# Tuning a nanobody against L-rhamnose mutarotase

The target was L-rhamnose mutarotase from Phaeobacter sp. HF9A: MIQRVGRVIGIKPEGIARYKELHSKPWPEIIERLKERNIQNFSIFLREPENLLFSYWEYTGSDYEADFARNSEDQQSKEWWNITSSLQSPLDSKAKDDWWSPMEQVFFQE

The starting binder was this nanobody (VHH): QVQLQESGGGLVQAGGSLRLSCAASGSISSLGVMGWYRQAPGKQREFVAISAGTYTFYAGSVKGRFTISRDNAKNTVYLQMNSLEPEDTAVYYCNVFFDFRDYWGQGTQVTVSA

Predicted starting complex, target first:
């Protein structure tokens, strides 16, 4: 069964241009890690002037914990996530341990 | 907790060079994102350069003229600015992103006269 994940976070105004540039030519290793984690249809939408990022992706694997644990130690992934995180601004309402805030899916039509 | 201390700003003629330094107190891993931003009068703060692990990146307007470097033993990041132009005039801010927290310096003025 495909798991569909929607998440939201703020973005620093001075980081918007850099964030767009990074995602216009993502590192090949990051794309490969997404494929290895059984992630597909990964999209990020930017809403200005509210400066919000909305992400959507689909997980098609059978062992989420194993798939995501394997890639957590990769140096290139850590560098990428540290850089992209440095441009983001978590919501005031985020849960204590969240960076991105999860969104409830309220509608899906195939 | 991280505190930042910037130095190296000043007045320089066009074509000249300056080197900015930013020392961070506290423990920062080599994966911390250290960088420089700048803000000219009447403009939004803009990205200049980032150093994170083996990754470095420059804004297009400074690429080839500015070089970011860091000394992890001293927790210090540098910005070597060469071939300065009047358009580089701004307050330059050191930024460190570490453990999901941002730290900013007070800023140092760079003024490039024609």
């Amino acid at each position: 069964m495909i798991q569909r994940v929607g998440r939201v976070i703020g973005i620093k105004p001075e980081g918007i241009a850099r964030y767009k540039e990074l995602h216009s030519k993502p590192w090949p290793e990051i794309i490969e890690r997404l494929k290895e984690r059984n992630i597909q249809n990964f999209s990020i939408f930017l809403r200005e002037p509210e400066n919000l990022l909305f992400s959507y992706w689909e997980y098609t694997g059978s062992d989420y914990e194993a798939d995501f644990a394997r890639n957590s130690e990769d140096q290139q992934s850590k560098e990428w996530w540290n850089i992209t995180s440095s441009l983001q601004s978590p919501l005031d309402s985020k849960a204590k341990d969240d960076w991105w805030s999860p969104m409830e899916q309220v509608f899906f039509q195939e | 907790q991280v505190q930042l201390q910037e130095s190296g700003g000043g007045l320089v003629q066009a074509g000249g060079s300056l080197r900015l330094s930013c020392a961070a107190s506290g423990s920062i891993s080599s994966l911390g994102v250290m960088g420089w931003y700048r803000q000219a009068p009447g403009k939004q703060r803009e990205f200049v350069a980032i150093s994170a692990g083996t990754y470095t990146f420059y804004a297009g307007s400074v690429k080839g003229r500015f070089t970011i470097s860091r000394d992890n033993a001293k927790n210090t990041v540098y910005l070597q600015m060469n071939s300065l132009e009047p358009e580089d005039t701004a307050v330059y801010y050191c930024n460190v992103f570490f453990d999901f927290r941002d730290y900013w310096g007070q800023g140092t003025q760079v003024t490039v006269s024609a």

The site comprised two helical stretches of the target, around Glu14 to Leu22 and Gln75 to Ser86, plus loop residues including Lys12, Trp27 and Trp99. Numbering runs sequentially along each chain rather than following an antibody scheme.

Every structure and outcome here reflects a computer model's view of the interface, not a lab measurement. Each candidate was made from the best design so far, the incumbent, and all swaps were in the binder.

## 1. Leu31Gly/Val33Pro/Phe100Gln

Introduced into the starting binder, Leu31Gly/Val33Pro/Phe100Gln was a setback for predicted binding. In CDR1, Leu31 had rested on target Lys78, and Val33 on Asn82, Ile83 and Ser86. In CDR3, Phe100 had covered target Ser85 and Trp99. The candidate could not be placed reliably, so lost packing was only a plausible cause.

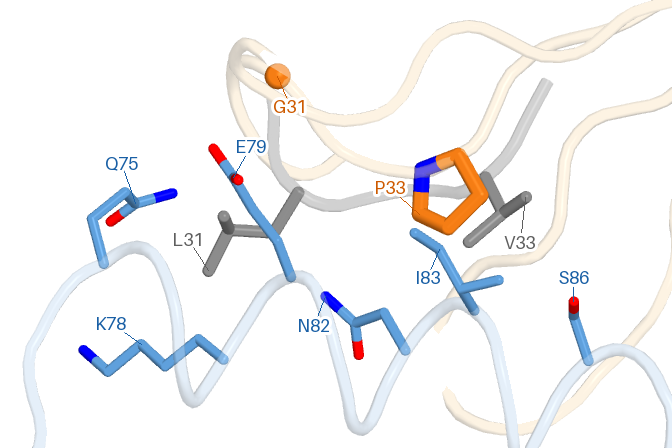
Val33Pro and Leu31Gly near target Lys78, Asn82 and Ile83, with old side chains gray, new ones orange and target residues blue. Each close-up shows one of several predicted models, with close polar atoms joined by dashes; the text follows the consensus of the predictions, so the two can differ.

## 2. Val33Tyr

With Val33Tyr alone, predicted binding suffered. Valine had fitted against target Asn82, Ile83 and Ser86, while tyrosine gave no dependable arrangement. The ring was probably too bulky so close to the helix.

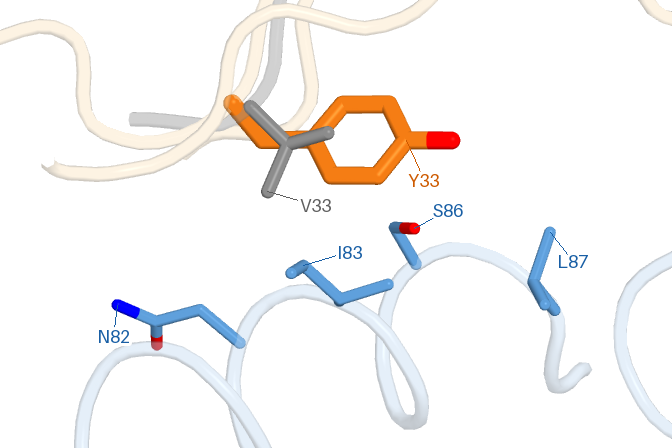
Val33Tyr laid onto the incumbent's pose, beside target Asn82, Ile83 and Ser86.

## 3. Leu31Ala/Phe57Asn/Asp102Glu

Leu31Ala/Phe57Asn/Asp102Glu diminished computed affinity versus the incumbent. It trimmed the side chain touching target Lys78, removed the CDR2 ring lying on target Arg18 and Glu21, and lengthened the CDR3 acid paired with target Lys12. The resulting complex was uncertain, and no single swap could be blamed.

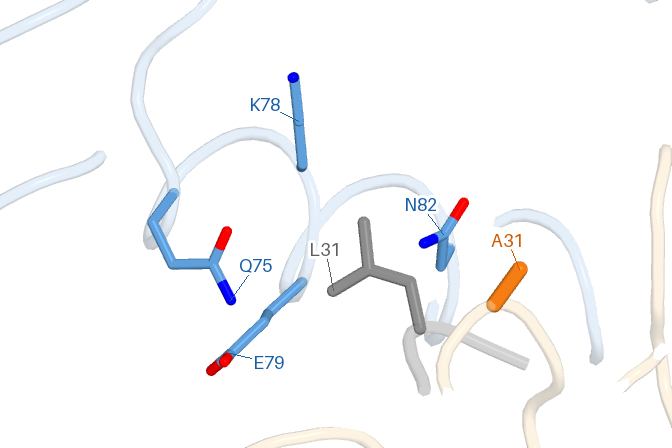
Leu31Ala laid onto the incumbent's pose, near target Lys78 and Asn82.

## 4. Leu31Arg/Phe100Tyr/Asp102Pro

In this binder, Leu31Arg/Phe100Tyr/Asp102Pro set modelled binding back. No trustworthy geometry emerged. Arginine may have been repelled by target Lys78, proline could not keep the salt bridge to target Lys12, and tyrosine added a hydroxyl to the ring that had met target Trp99.

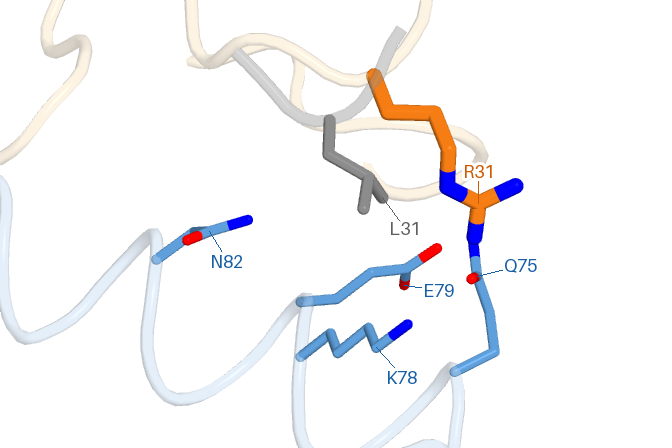
Leu31Arg laid onto the incumbent's pose, near target Lys78 and Glu79.

## 5. Thr54His/Phe57Asp

With Thr54His/Phe57Asp, both in CDR2, predicted binding improved. His54 kept threonine's backbone hydrogen bond to target Glu79. Asp57 lay against target Arg18, as phenylalanine had, and added a salt bridge to it, despite the like charge of target Glu21 nearby. That bridge was the likeliest benefit, though the swaps were not separated. Both were carried forward.

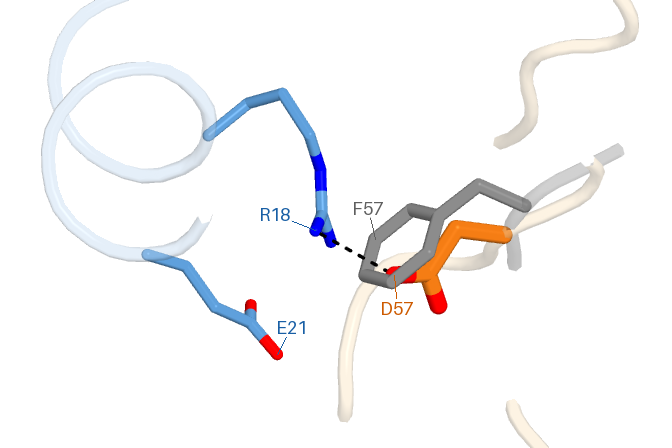
Phe57Asp beside target Arg18 and Glu21.

## 6. Ile50Glu

Ile50Glu left expected affinity far below the incumbent's. This CDR2 isoleucine had only grazed target Ile83 and Ser86, yet the candidate had no convincing placement. The swap may have buried a charge beside a nonpolar patch, or disturbed the nanobody's own packing.

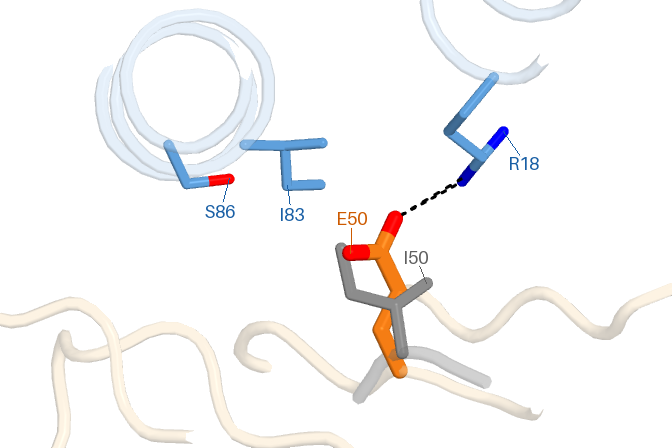
Ile50Glu with target Arg18, Ile83 and Ser86.

## 7. Tyr55Leu/Asp102Gly

Tyr55Leu/Asp102Gly was a large setback for predicted binding. Tyr55 in CDR2 had nestled against target Leu22, Trp27 and Ile83 and hydrogen-bonded to Arg18, while binder Asp102 had paired with target Lys12. Losing the ring and the charge together may explain why the model could not settle on a complex.

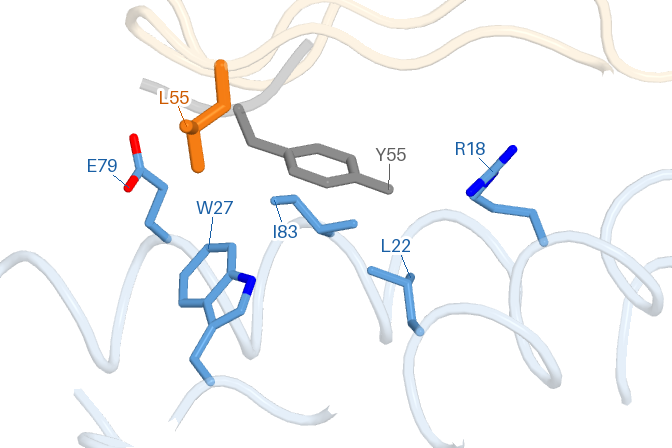
Tyr55Leu laid onto the incumbent's pose, among target Leu22, Trp27 and Ile83.

## 8. Leu31Phe/Asp102Gln

With Leu31Phe/Asp102Gln, modelled binding suffered. Phe31 leaned on target Gln75 instead of Lys78. Gln102 traded the salt bridge with target Lys12 for a hydrogen bond to the backbone of target Ser86. Either exchange could have been a poor one.

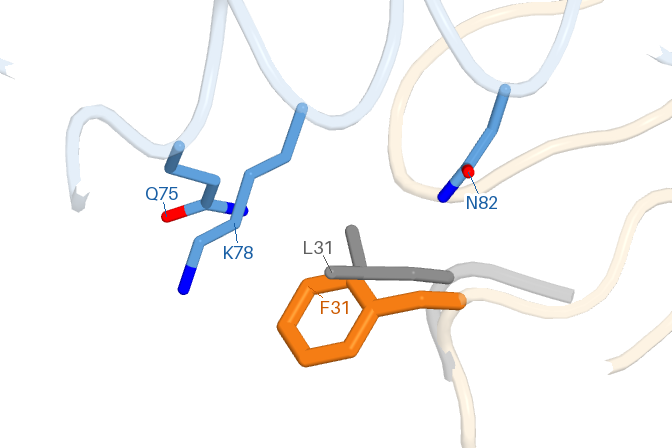
Leu31Phe with target Gln75, Lys78 and Asn82.

## 9. Val33Ile

Val33Ile lowered predicted affinity relative to the incumbent. Isoleucine still touched target Asn82 and Ile83 but lost Ser86. Together with the tyrosine result, this suggested a space too snug for even one more carbon.

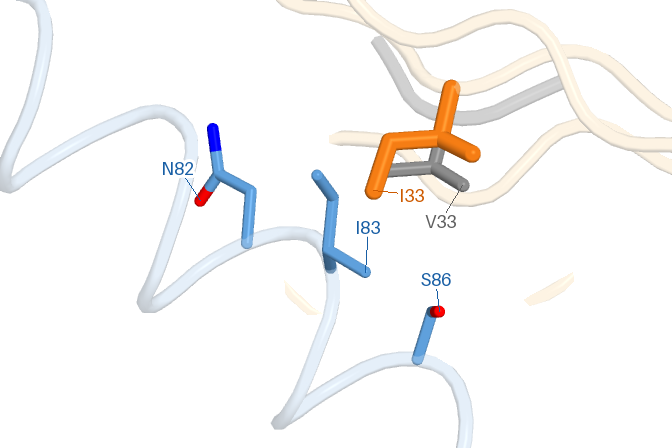
Val33Ile with target Asn82, Ile83 and Ser86.

## 10. Leu31Thr/Asp57Lys/Phe97Lys

Introduced together, Leu31Thr/Asp57Lys/Phe97Lys was a severe setback for computed binding. Leu31 had touched target Lys78, Asp57 had paired with target Arg18, and Phe97 in CDR3 had covered target Ser85, Ser86 and Trp99. The new contacts were unresolved, but reversing a paired charge and replacing a packed ring with lysine both looked costly.

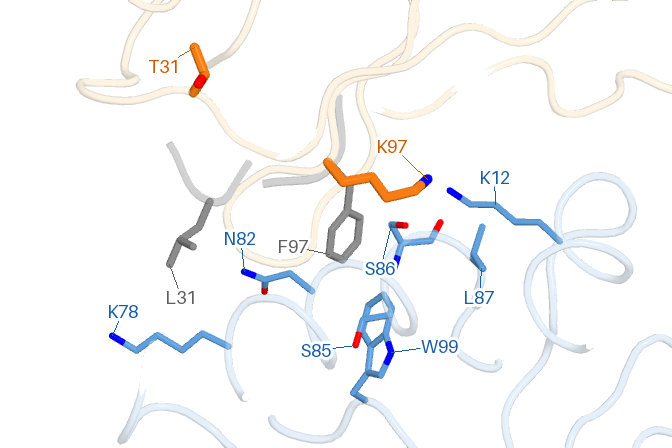
Phe97Lys and Leu31Thr laid onto the incumbent's pose, with target Lys78, Ser85, Ser86 and Trp99.

## 11. Asp57Asn/Phe100Pro

With Asp57Asn/Phe100Pro, predicted binding suffered badly. Asparagine lacked the charge that had attracted target Arg18. Proline removed the aromatic contact with target Ser85 and Trp99 and may have bent CDR3. With no reliable structure, either explanation remained possible.

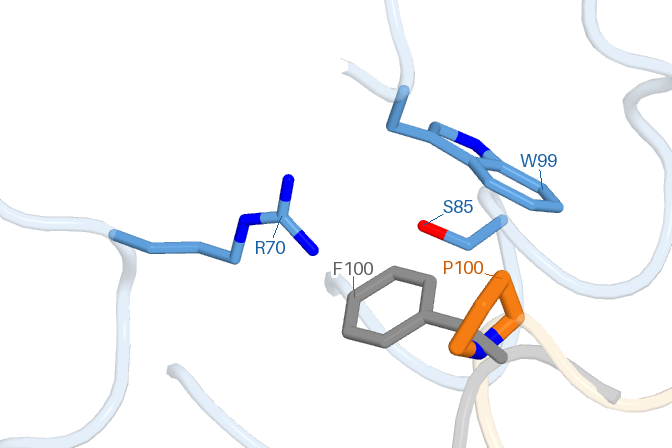
Phe100Pro laid onto the incumbent's pose, near target Ser85 and Trp99.

## 12. Phe100Arg

Phe100Arg improved expected affinity over the incumbent and was carried forward. Arginine stayed against target Trp99 but gave up Ser85, and binder Val33 lost touch with target Ile83. The contacts alone did not explain the gain. Arginine might suit the tryptophan ring, or the negative charge of target Asp97 nearby, although no salt bridge appeared.

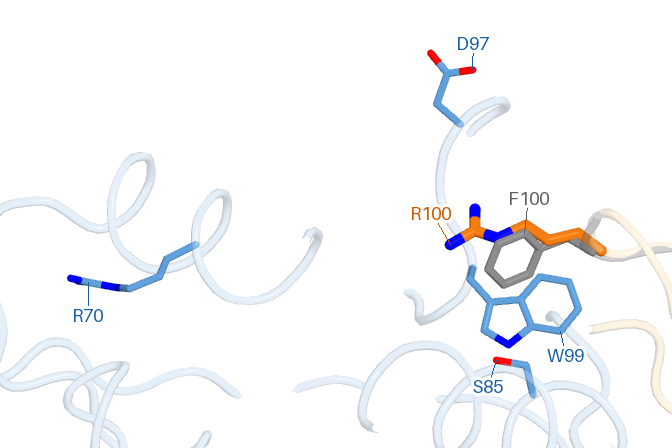
Phe100Arg with target Ser85, Asp97 and Trp99.

## 13. Asp57Glu

In this binder, Asp57Glu was a setback for modelled binding. Glutamate kept the salt bridge to target Arg18 and stayed close to Glu21. Binder Val33 regained target Ile83, but binder Tyr58 lost a backbone hydrogen bond to target Arg18. The longer acid may have nudged that arginine out of position.

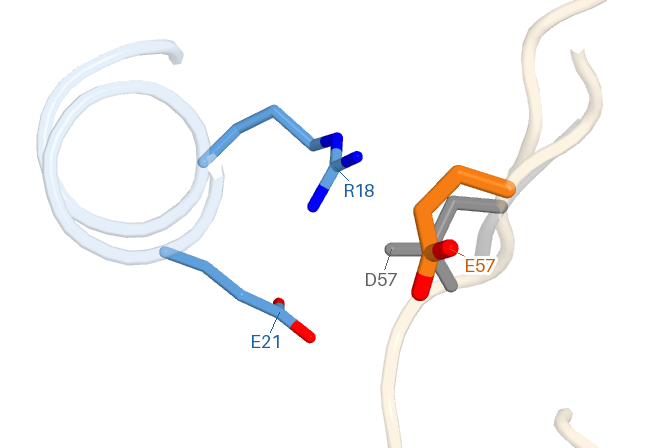
Asp57Glu beside target Arg18 and Glu21.

## 14. Tyr55Phe

With Tyr55Phe, predicted binding suffered. Both rings met target Leu22, Trp27 and Ile83, and binder Val33 regained target Ile83. In this incumbent Tyr55 showed no hydrogen bond to lose, so the contacts left the hydroxyl's value unexplained.

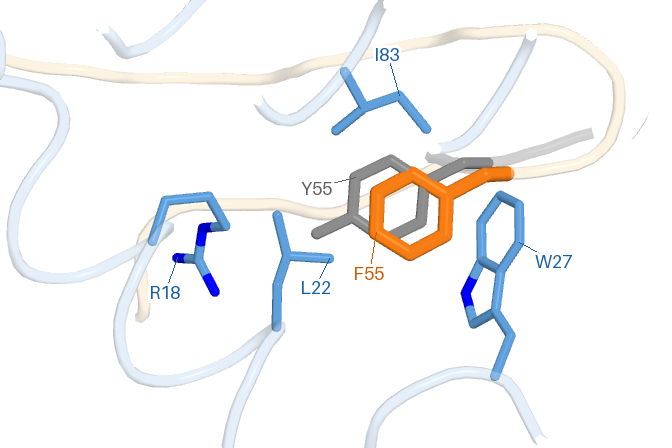
Tyr55Phe among target Arg18, Leu22, Trp27 and Ile83.

## 15. Leu31Met/Gly32Glu/Gly53Lys

Leu31Met/Gly32Glu/Gly53Lys raised computed affinity over the incumbent, and all three swaps were kept. Leu31 had by then only brushed target Gln75 and Asn82, whereas flexible Met31 reached target Lys78. Binder position 32 made no steady contact before or after.

In CDR2, Lys53 formed a backbone hydrogen bond to target Glu79, which glycine had hardly touched. Binder Ala52 and His54 added packing and a hydrogen bond, respectively, to the same glutamate, and Val33 recovered target Ile83. A closer fit along this helix was a reasonable explanation, though no one swap could claim it.

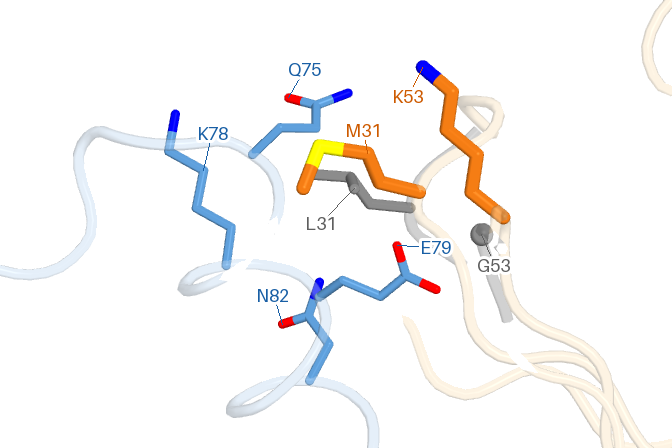
Leu31Met and Gly53Lys with target Gln75, Lys78, Glu79 and Asn82.

## 16. His54Arg/Asp57Phe

His54Arg/Asp57Phe was a major setback for predicted binding. Arg54 reached target Trp27 and formed a salt bridge with Glu29, but kept only the backbone hydrogen bond to Glu79. Binder Met31 gained contacts with target Glu79 and Asn82. Phe57 lay on target Arg18 and Glu21 again, and Arg18 lost both its salt bridge and its bond to binder Tyr58. The new contacts apparently could not repay those lost at Arg18 and Glu79.

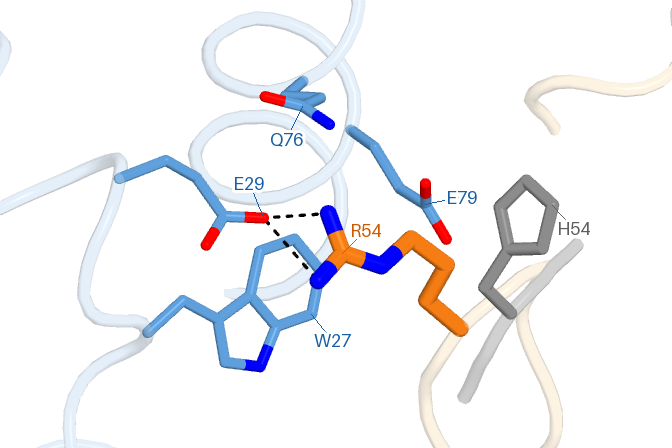
His54Arg with target Trp27, Glu29 and Glu79.

## 17. Tyr55Gly

With Tyr55Gly, modelled binding suffered heavily. Tyrosine had covered target Leu22, Trp27 and Ile83 and made a backbone hydrogen bond to Glu79. The candidate found no credible position, probably because glycine left that hydrophobic patch bare and loosened CDR2.

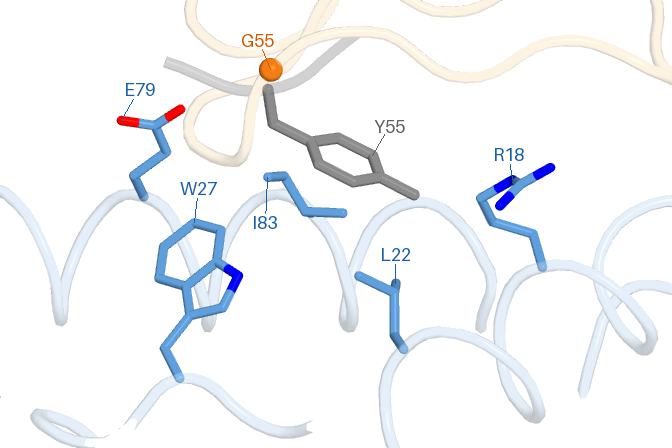
Tyr55Gly laid onto the incumbent's pose, with target Leu22, Trp27, Glu79 and Ile83.

## The final design and what the target wanted

Candidate 15 was the overall best, carrying Leu31Met/Gly32Glu/Gly53Lys/Thr54His/Phe57Asp/Phe100Arg. It was predicted to bind far better than the start, with moderate confidence in its interface.

Its sequence was: QVQLQESGGGLVQAGGSLRLSCAASGSISSMEVMGWYRQAPGKQREFVAISAKHYTDYAGSVKGRFTISRDNAKNTVYLQMNSLEPEDTAVYYCNVFFDRRDYWGQGTQVTVSA

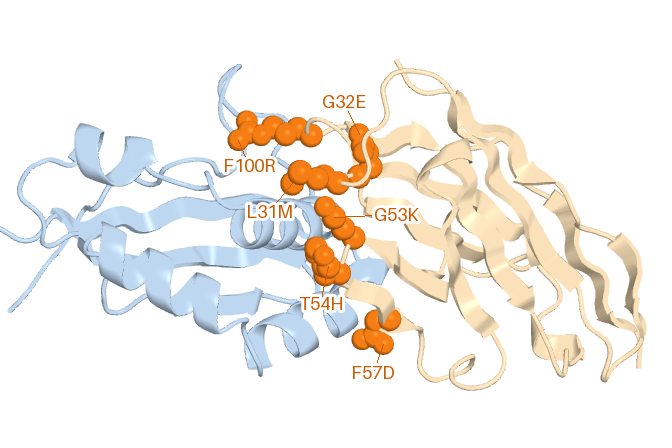
The final complex, with the target pale blue, the binder pale orange and side chains that differ from the start as orange spheres.

The predictions favored an interface centered on CDR2. That meant tyrosine at 55 on the target's Leu22, Trp27 and Ile83 patch, a short acid at 57 facing target Arg18, and residues 52 to 55 gathered around target Glu79. In CDR1 they favored compact valine at 33, while methionine at 31 succeeded as part of a group.

In CDR3, arginine beat phenylalanine at 100 beside target Trp99. The best design also kept Phe97 on that tryptophan and Asp102 paired with target Lys12, though neither was swapped alone. Untested framework residues completed the surface, with Tyr37 and Arg45 on target Glu14 and Phe47 on target Arg18.

The predictions disfavored extra bulk at binder position 33, an acid at 50, and any trimming of Tyr55. At 57, even lengthening the acid hurt, and every combination that removed its negative charge fared far worse.